An arginine on a helix of acylphosphatase, the target here, offers a binder both a charged tip and a long hydrocarbon stem. The site around it includes a second helix and a loop bearing a proline and a lysine.

The target sequence is: MAASVRLVSVDYEVFGKVQGVFFRKNTKRTADRLGLVGWVKNEVKSRPGQAALKTVVGQVQGEETKVSIMKKWLRETGSPKSKITDAHFRNESIIDRLEFASFDIRK

The starting design, a minibinder of 88 residues, is: MTKEEKAAKRLREGSELGRRYVERYGGAEKLVKKFEKKMRKLIKKLKKAKDEDVKEELKDQVNNTILDFSIKIAELRKEEEKELAKNQ

In silico complex, binder last:
Amino acid sequence: MAASVRLVSVDYEVFGKVQGVFFRKNTKRTADRLGLVGWVKNEVKSRPGQAALKTVVGQVQGEETKVSIMKKWLRETGSPKSKITDAHFRNESIIDRLEFASFDIRK
Amino acid sequence: MTKEEKAAKRLREGSELGRRYVERYGGAEKLVKKFEKKMRKLIKKLKKAKDEDVKEELKDQVNNTILDFSIKIAELRKEEEKELAKNQ
């Protein structure tokens, strides 16, 4: 009897110098190498009386151990030119099946 | 931290991951030594590099080396845990 594989889904948002530095391209590359699915995109958030906040957001799903590696990459590594100041993970849960066919960059 | 200092920290972390694997499951000593050797070479190149494009490429190689190692250790651990489950 094969050991059961846990699939995890997590949403993420990465802060810092993360736009214009090939972050999304490197996120897809890393997710593909880990066999993960989901999506990544640039996000711009307006706040009254503050400068716009530019982040990278997305969702990643896959085998629990590989998602853990991806979370560490999103928190600590990023693309070579990026400078990550923080990473938030939300809605982390065990799922029964993957909700995406691949990992894609969204615009 | 400098790019060299970050890479040295990542080397220490990877060596610790490898040491823990070897202590718990045995084997993989060659994999760990290969990782350490490659990282040390990359750190030396980072220390010498003056051109920013060269530094960027070297940082990418560091990141890939660490990722490859992390994946290989995770796959080996999965196989060892699978074998342990058969004997229970």

That arginine, target Arg33, faces the binder's third helix, which holds every position changed below unless otherwise noted. All structures and binding effects are computed, not measured, and may be mistaken. Each mutant is compared with the parent, the best design so far, and its changes are carried forward only if it improves on that parent.

## Mutant 1: K59G

Binder Lys59 rests against target Pro80 and hydrogen-bonds to its backbone. Predicted binding after K59G is about the same, so the parent stands. Glycine makes no lasting contact. Elsewhere, binder Arg10 gains a salt bridge and a backbone hydrogen bond with target Glu76, while binder Asp60 and Leu67 lose hold of target Arg29 and Thr30, respectively. These shifts may offset one another.

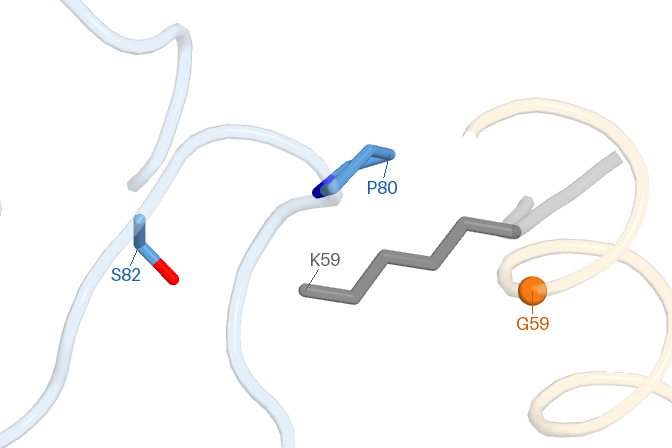
K59G near target Pro80 and Ser82, with the old side chain in gray, the new residue in orange and target residues in blue. The close-ups each come from a single predicted structure, whose polar contacts are dashed; the text follows the consensus of the predictions, so the two can differ.

## Mutant 2: L67F and I71R

Binder Leu67 lies against target Thr30 and Arg33, and binder Ile71 against target Leu34. With L67F and I71R included, the binder is expected to underperform the parent. No reliable bound structure emerges. Added bulk or a positive charge near Arg33 could be responsible, but the pair cannot distinguish them.

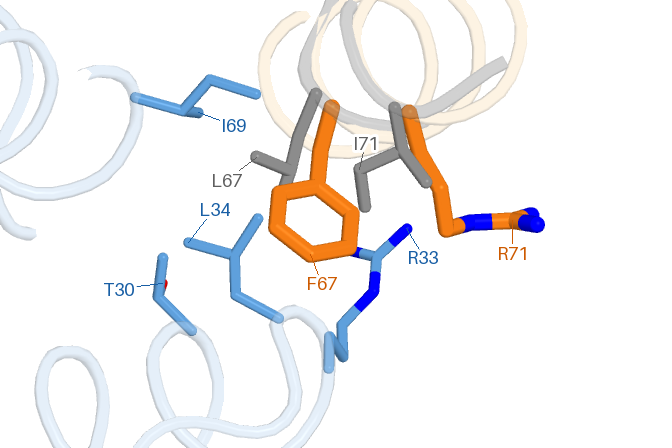
L67F and I71R overlaid on the parent's pose, with target Thr30, Arg33, Leu34 and Ile69.

## Mutant 3: D68I

Binder Asp68 forms a salt bridge with target Arg33. Under D68I, modelled binding is worse, and the binder's placement becomes uncertain. Isoleucine removes the charge and also branches at the beta carbon, a shape that helices accommodate poorly. Either might matter.

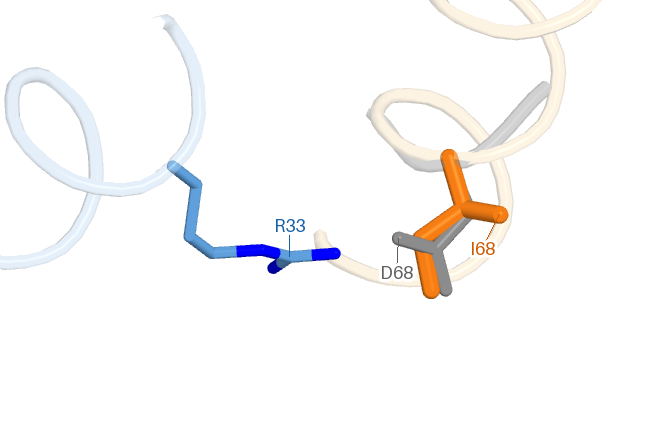
D68I overlaid on the parent's pose, beside target Arg33.

## Mutant 4: D68M

Methionine now replaces the same aspartate, the partner of target Arg33. For the D68M mutant, binding is predicted to remain about the same, and Asp68 is retained. Met68 finds no stable contact, so the salt bridge appears dispensable. Isoleucine's problem may instead be its shape, since methionine is unbranched and suits a helix.

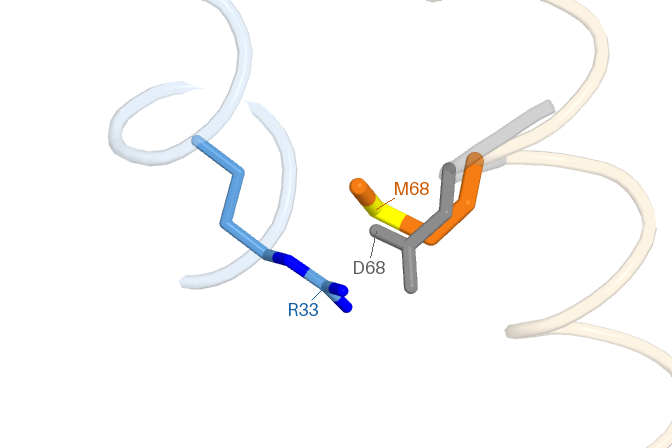
D68M beside target Arg33.

## Mutant 5: D60T and L67V

Binder Asp60 pairs with target Arg29 and touches Pro80, while binder Leu67 covers target Thr30 and Arg33. Bearing D60T and L67V, the binder is predicted to bind less strongly. Its contacts cannot be assigned with confidence. Lost charge, shorter reach at position 67 and added beta branching are all possible causes.

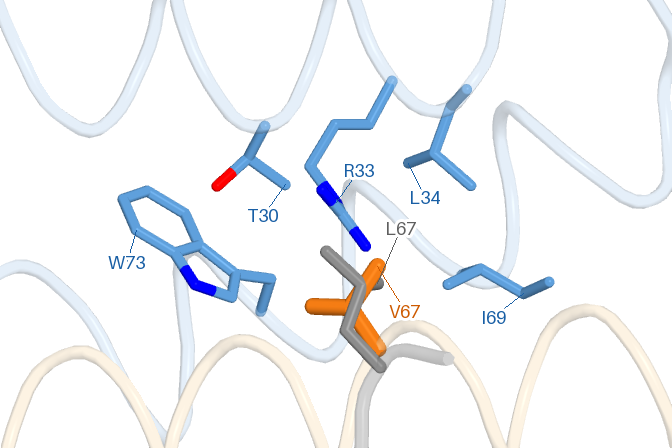
L67V among target Thr30, Arg33, Leu34, Ile69 and Trp73.

## Mutant 6: E56D

Binder Glu56 leans on target Lys81 without forming a salt bridge. Computed binding after E56D is stronger, and this mutant becomes the parent. Asp56 does form the bridge, and binder Ser70 comes to rest on target Ile69. Because the charge is unchanged, the gain probably comes from geometry, with the shorter side chain placing its carboxylate better.

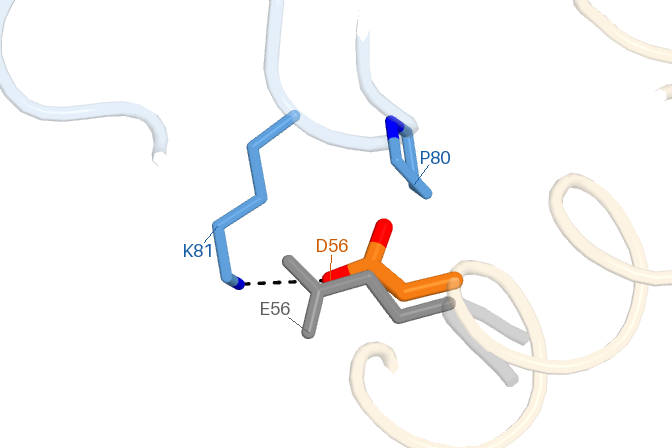
E56D with target Pro80 and Lys81.

## Mutant 7: L67E

In the new parent, binder Leu67 touches target Leu34 as well as Thr30 and Arg33. As long as L67E is included, the binder is expected to fall short of the parent. The model settles on no dependable arrangement. A likely obstacle is the cost of stripping water from a carboxylate in a packed position, even with an arginine nearby.

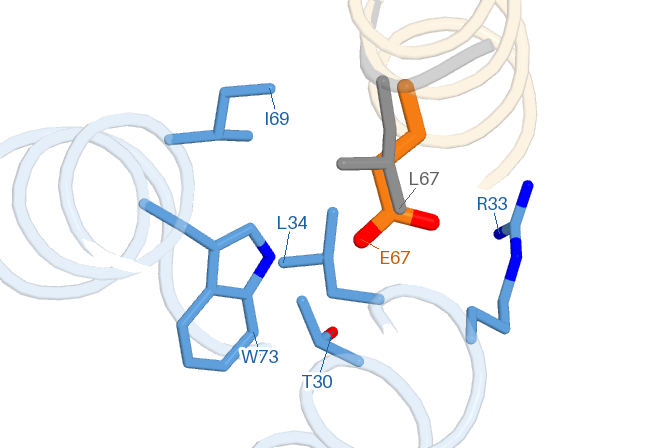
L67E overlaid on the parent's pose, with target Thr30, Arg33, Leu34, Ile69 and Trp73.

## Mutant 8: K59R

Binder Lys59 still contacts target Pro80 and hydrogen-bonds to its backbone. Under K59R, predicted binding is worse. Arg59 bonds to the backbone of target Thr77 and Pro80, while binder Arg10 trades its packing against Thr77 for a salt bridge with target Glu76. These contacts do not readily explain the decline.

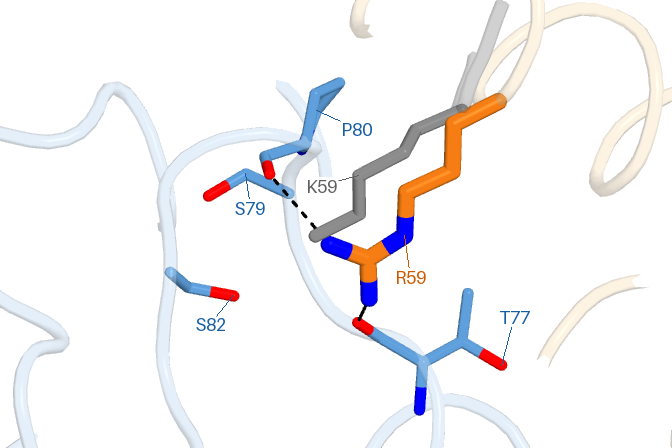
K59R with target Thr77, Ser79, Pro80 and Ser82.

## Mutant 9: L67Y

Tyrosine replaces the binder leucine seated against target Thr30, Arg33 and Leu34. For the L67Y mutant, modelled binding deteriorates sharply. No trustworthy pose is available, but the rigid ring and its hydroxyl plausibly need more room than this position allows.

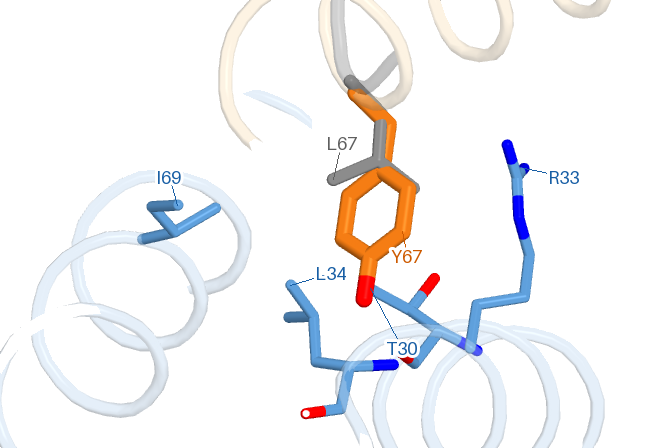
L67Y overlaid on the parent's pose, with target Thr30, Arg33, Leu34 and Ile69.

## Mutant 10: N64Q and L67D

Binder Asn64 hydrogen-bonds to target Arg33, which binder Leu67 also touches from one helical turn away. Bearing N64Q and L67D, the binder is predicted to bind far less strongly, and it cannot be placed reliably. The result with L67E casts suspicion on the aspartate, although the glutamine's share is unknown.

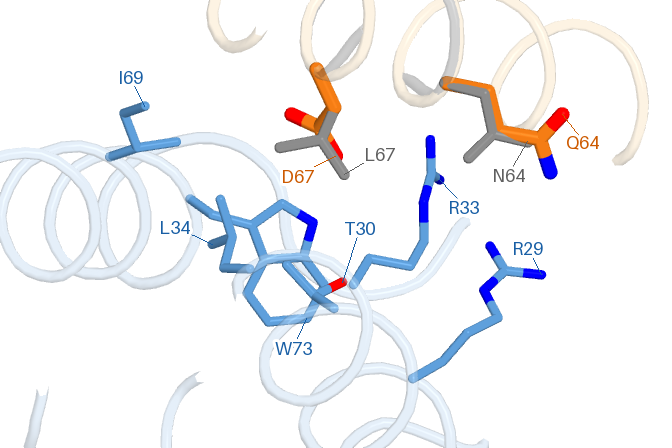
N64Q and L67D overlaid on the parent's pose, with target Arg29, Thr30, Arg33, Leu34, Ile69 and Trp73.

## Mutant 11: L67F

Phenylalanine, now as the only change, replaces binder Leu67 against target Thr30, Arg33 and Leu34. Predicted binding after L67F is much weaker, with no well-defined complex. Phenylalanine lacks tyrosine's hydroxyl, so the ring itself seems to be the difficulty. A side chain here apparently needs a suitable shape as well as nonpolar character.

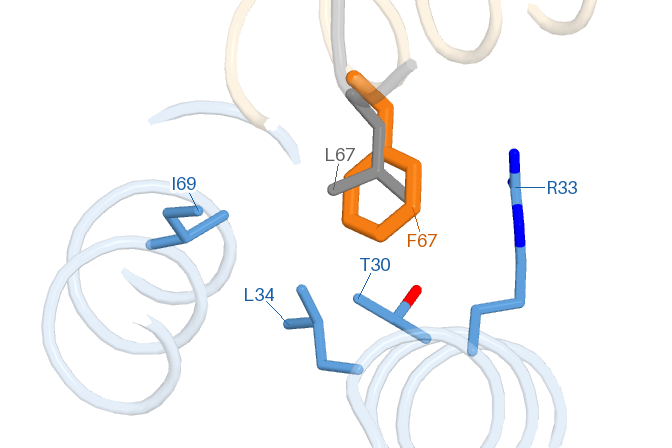
L67F with target Thr30, Arg33, Leu34 and Ile69.

## Mutant 12: D60N

Binder Asp60 forms a salt bridge with target Arg29 and sits against Pro80. With D60N included, the binder is expected to underperform the parent. Asn60 keeps the proline contact but loses the bridge. Since asparagine is nearly the same size as aspartate, the comparison points to the negative charge as the useful feature.

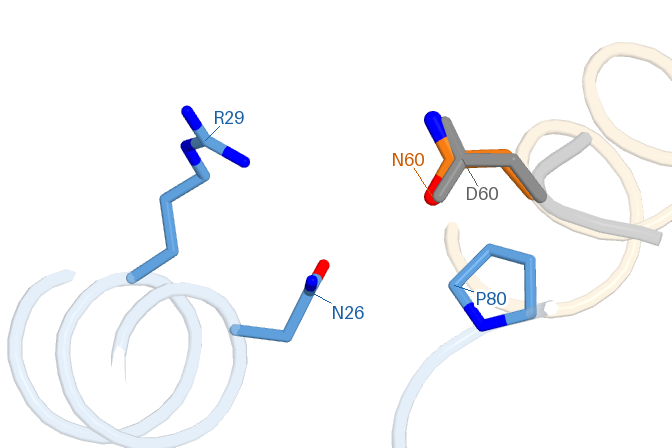
D60N with target Asn26, Arg29 and Pro80.

## Mutant 13: K59T

Threonine replaces binder Lys59, which lies along target Pro80 and bonds to its backbone. Under K59T, computed binding is better, and the change joins E56D in the parent. Thr59 keeps the packing without the hydrogen bond, and binder Arg10 leaves target Thr77. A compact side chain may cover the proline, as glycine cannot, without the cost of immobilizing a long lysine or arginine.

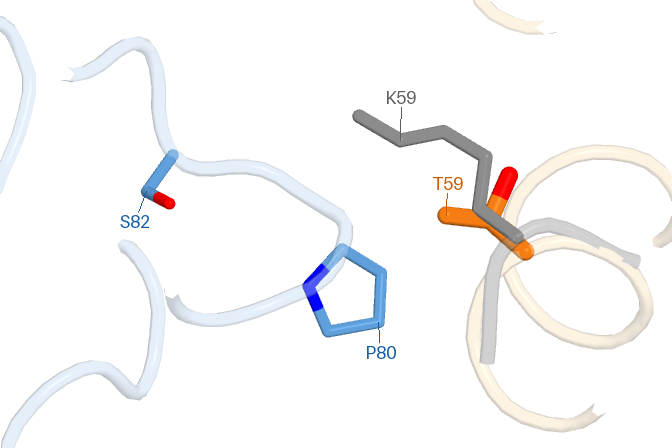
K59T with target Pro80 and Ser82.

## Mutant 14: N64M

Binder Asn64 makes a hydrogen bond to target Arg33. For the N64M mutant, predicted binding improves greatly, and it becomes the parent. Met64 lies against both target Arg29 and Arg33, and binder Asp56 adds contact with target Pro80. Arginine's stem and flat face offer packing surface, which flexible methionine probably covers while leaving the charges available for salt bridges.

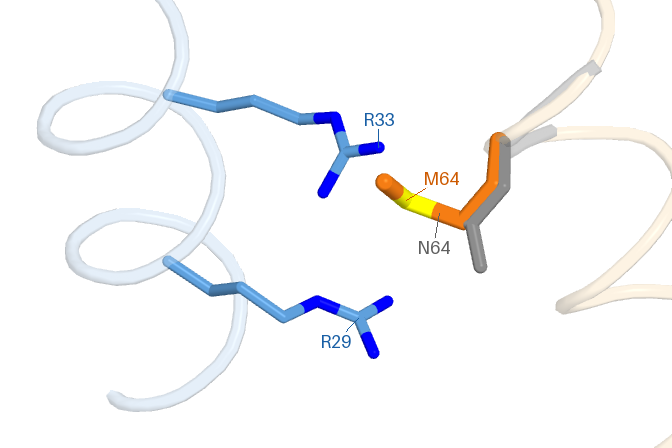
N64M with target Arg29 and Arg33.

## Mutant 15: N63K

Binder Asn63 sits against target Thr77. Bearing N63K, the binder is predicted to bind much less strongly. The bound geometry is uncertain, but lysine may be too long for this space or may carry an unpaired charge into it.

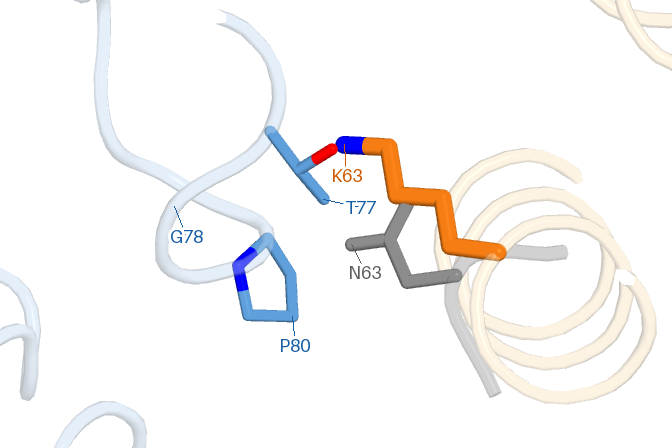
N63K with target Thr77, Gly78 and Pro80.

## Mutant 16: D68V

Binder Asp68 remains paired with target Arg33. Modelled binding after D68V is far weaker. Val68 only grazes the arginine, binder Lys6 loses a hydrogen bond to the backbone of target Glu76, and binder Ser70 parts from target Ile69. Valine and isoleucine share a beta branch that the tolerated methionine lacks, suggesting a disturbed helix, although the parent has changed since those comparisons.

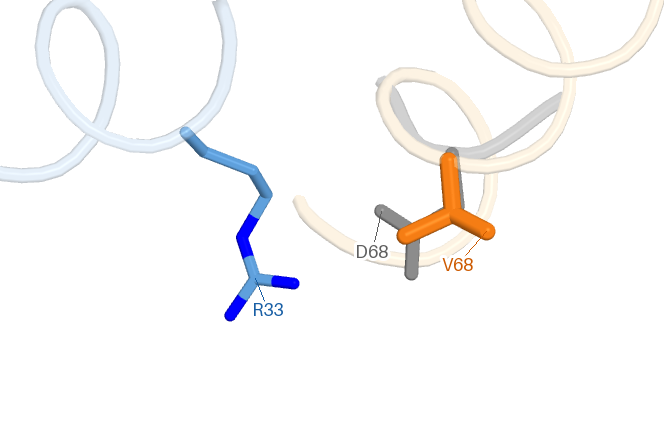
D68V beside target Arg33.

## Mutant 17: I71A

Binder Ile71 now rests on target Arg33 and Leu34. As long as I71A is included, the binder is expected to fall far behind the parent. Ala71 merely brushes target Leu34, Lys66 and Ile69. Distant contacts also shift: binder Lys3 and Asp60 lose target Pro80, binder Arg10 replaces Lys6 at the backbone of target Glu76, and binder Lys78 meets target Glu63. Isoleucine's bulk probably helps seat the whole helix.

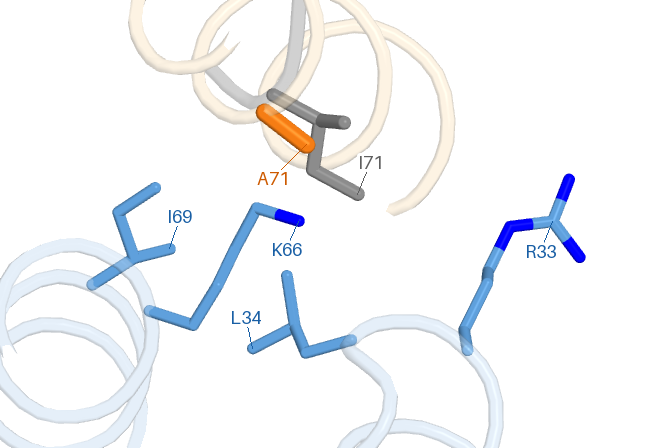
I71A with target Arg33, Leu34, Lys66 and Ile69.

## Mutant 18: E75D and E80K

Binder Glu75 scarcely reaches target Lys66 in this parent, and binder Glu80 has no consistent target contact. Under E75D and E80K, predicted binding is better, and both changes enter the parent. Asp75 forms a salt bridge with Lys66, Lys80 finds no partner on the target, and binder Arg10 takes over from Lys6 at the backbone of target Glu76. The bridge is a plausible cause, but neither change is tested alone.

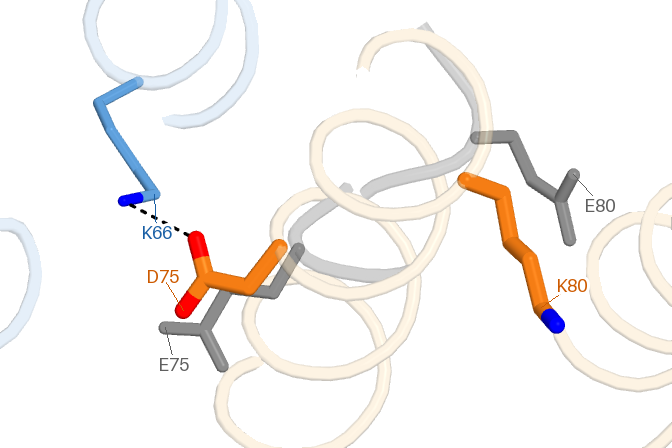
E75D and E80K, with target Lys66.

## Mutant 19: E13W and D60T

Glu13, on the binder's first helix, pairs with target Lys72 but lies near the like charge of Glu76. Binder Asp60 engages target Arg29 and Pro80. For the mutant with E13W and D60T, computed binding deteriorates. Trp13 rests against Lys72, while Thr60 makes only glancing contact with Arg29 and Pro80. Each position loses its salt bridge, and the D60N result suggests that position 60 accounts for at least part of the decline.

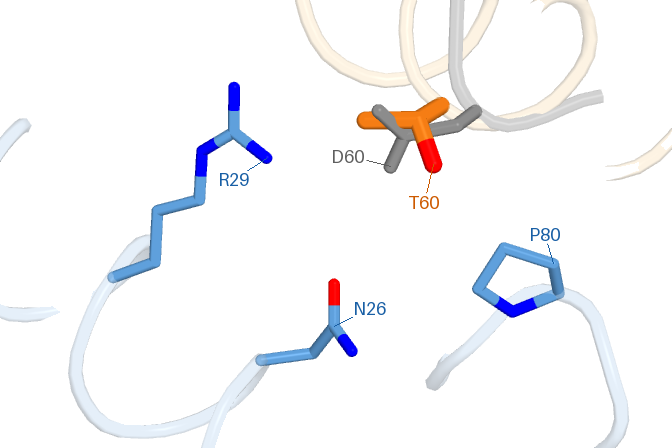
D60T with target Asn26, Arg29 and Pro80.

## What the target asks of a binder

The best design overall is mutant 18, which carries E56D, K59T, N64M, E75D and E80K and is predicted to bind far better than the start.

Its sequence is: MTKEEKAAKRLREGSELGRRYVERYGGAEKLVKKFEKKMRKLIKKLKKAKDEDVKDELTDQVNMTILDFSIKIADLRKEKEKELAKNQ

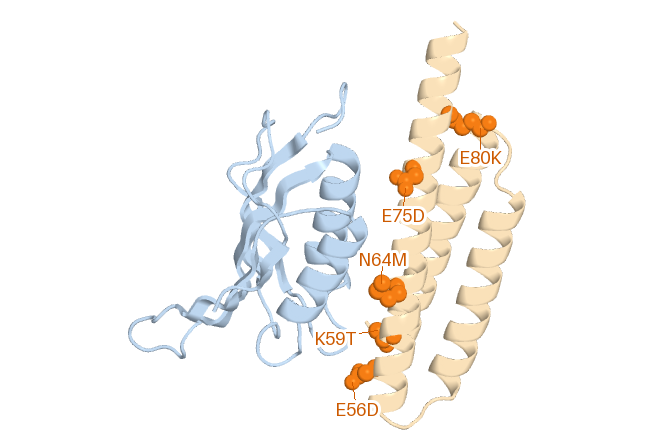
The final complex, with the target in pale blue, the binder in pale orange and side chains that differ from the start as orange spheres.

The predictions favor a helix with a nonpolar, aliphatic center. Binder Met64 covers target Arg29 and Arg33, Leu67 fits against target Thr30, Arg33 and Leu34, and Ile71 extends that packing. Compact side chains suit the neighboring surface, with binder Thr59 on target Pro80 and binder Asn63 on target Thr77.

Around this center, the models favor short acidic side chains: binder Asp56, Asp60 and Asp75 pair with target Lys81, Arg29 and Lys66, respectively, although the evidence for Asp75 comes from a double change. Binder Asp68 also pairs with target Arg33, but avoiding a beta branch there seems to matter more than keeping the charge.

The changes predicted to weaken binding, and so best avoided, are aromatic or acidic residues at binder position 67, truncation to alanine at 71, lysine at 63, arginine at 59, valine or isoleucine at 68, and loss of the negative charge at 60.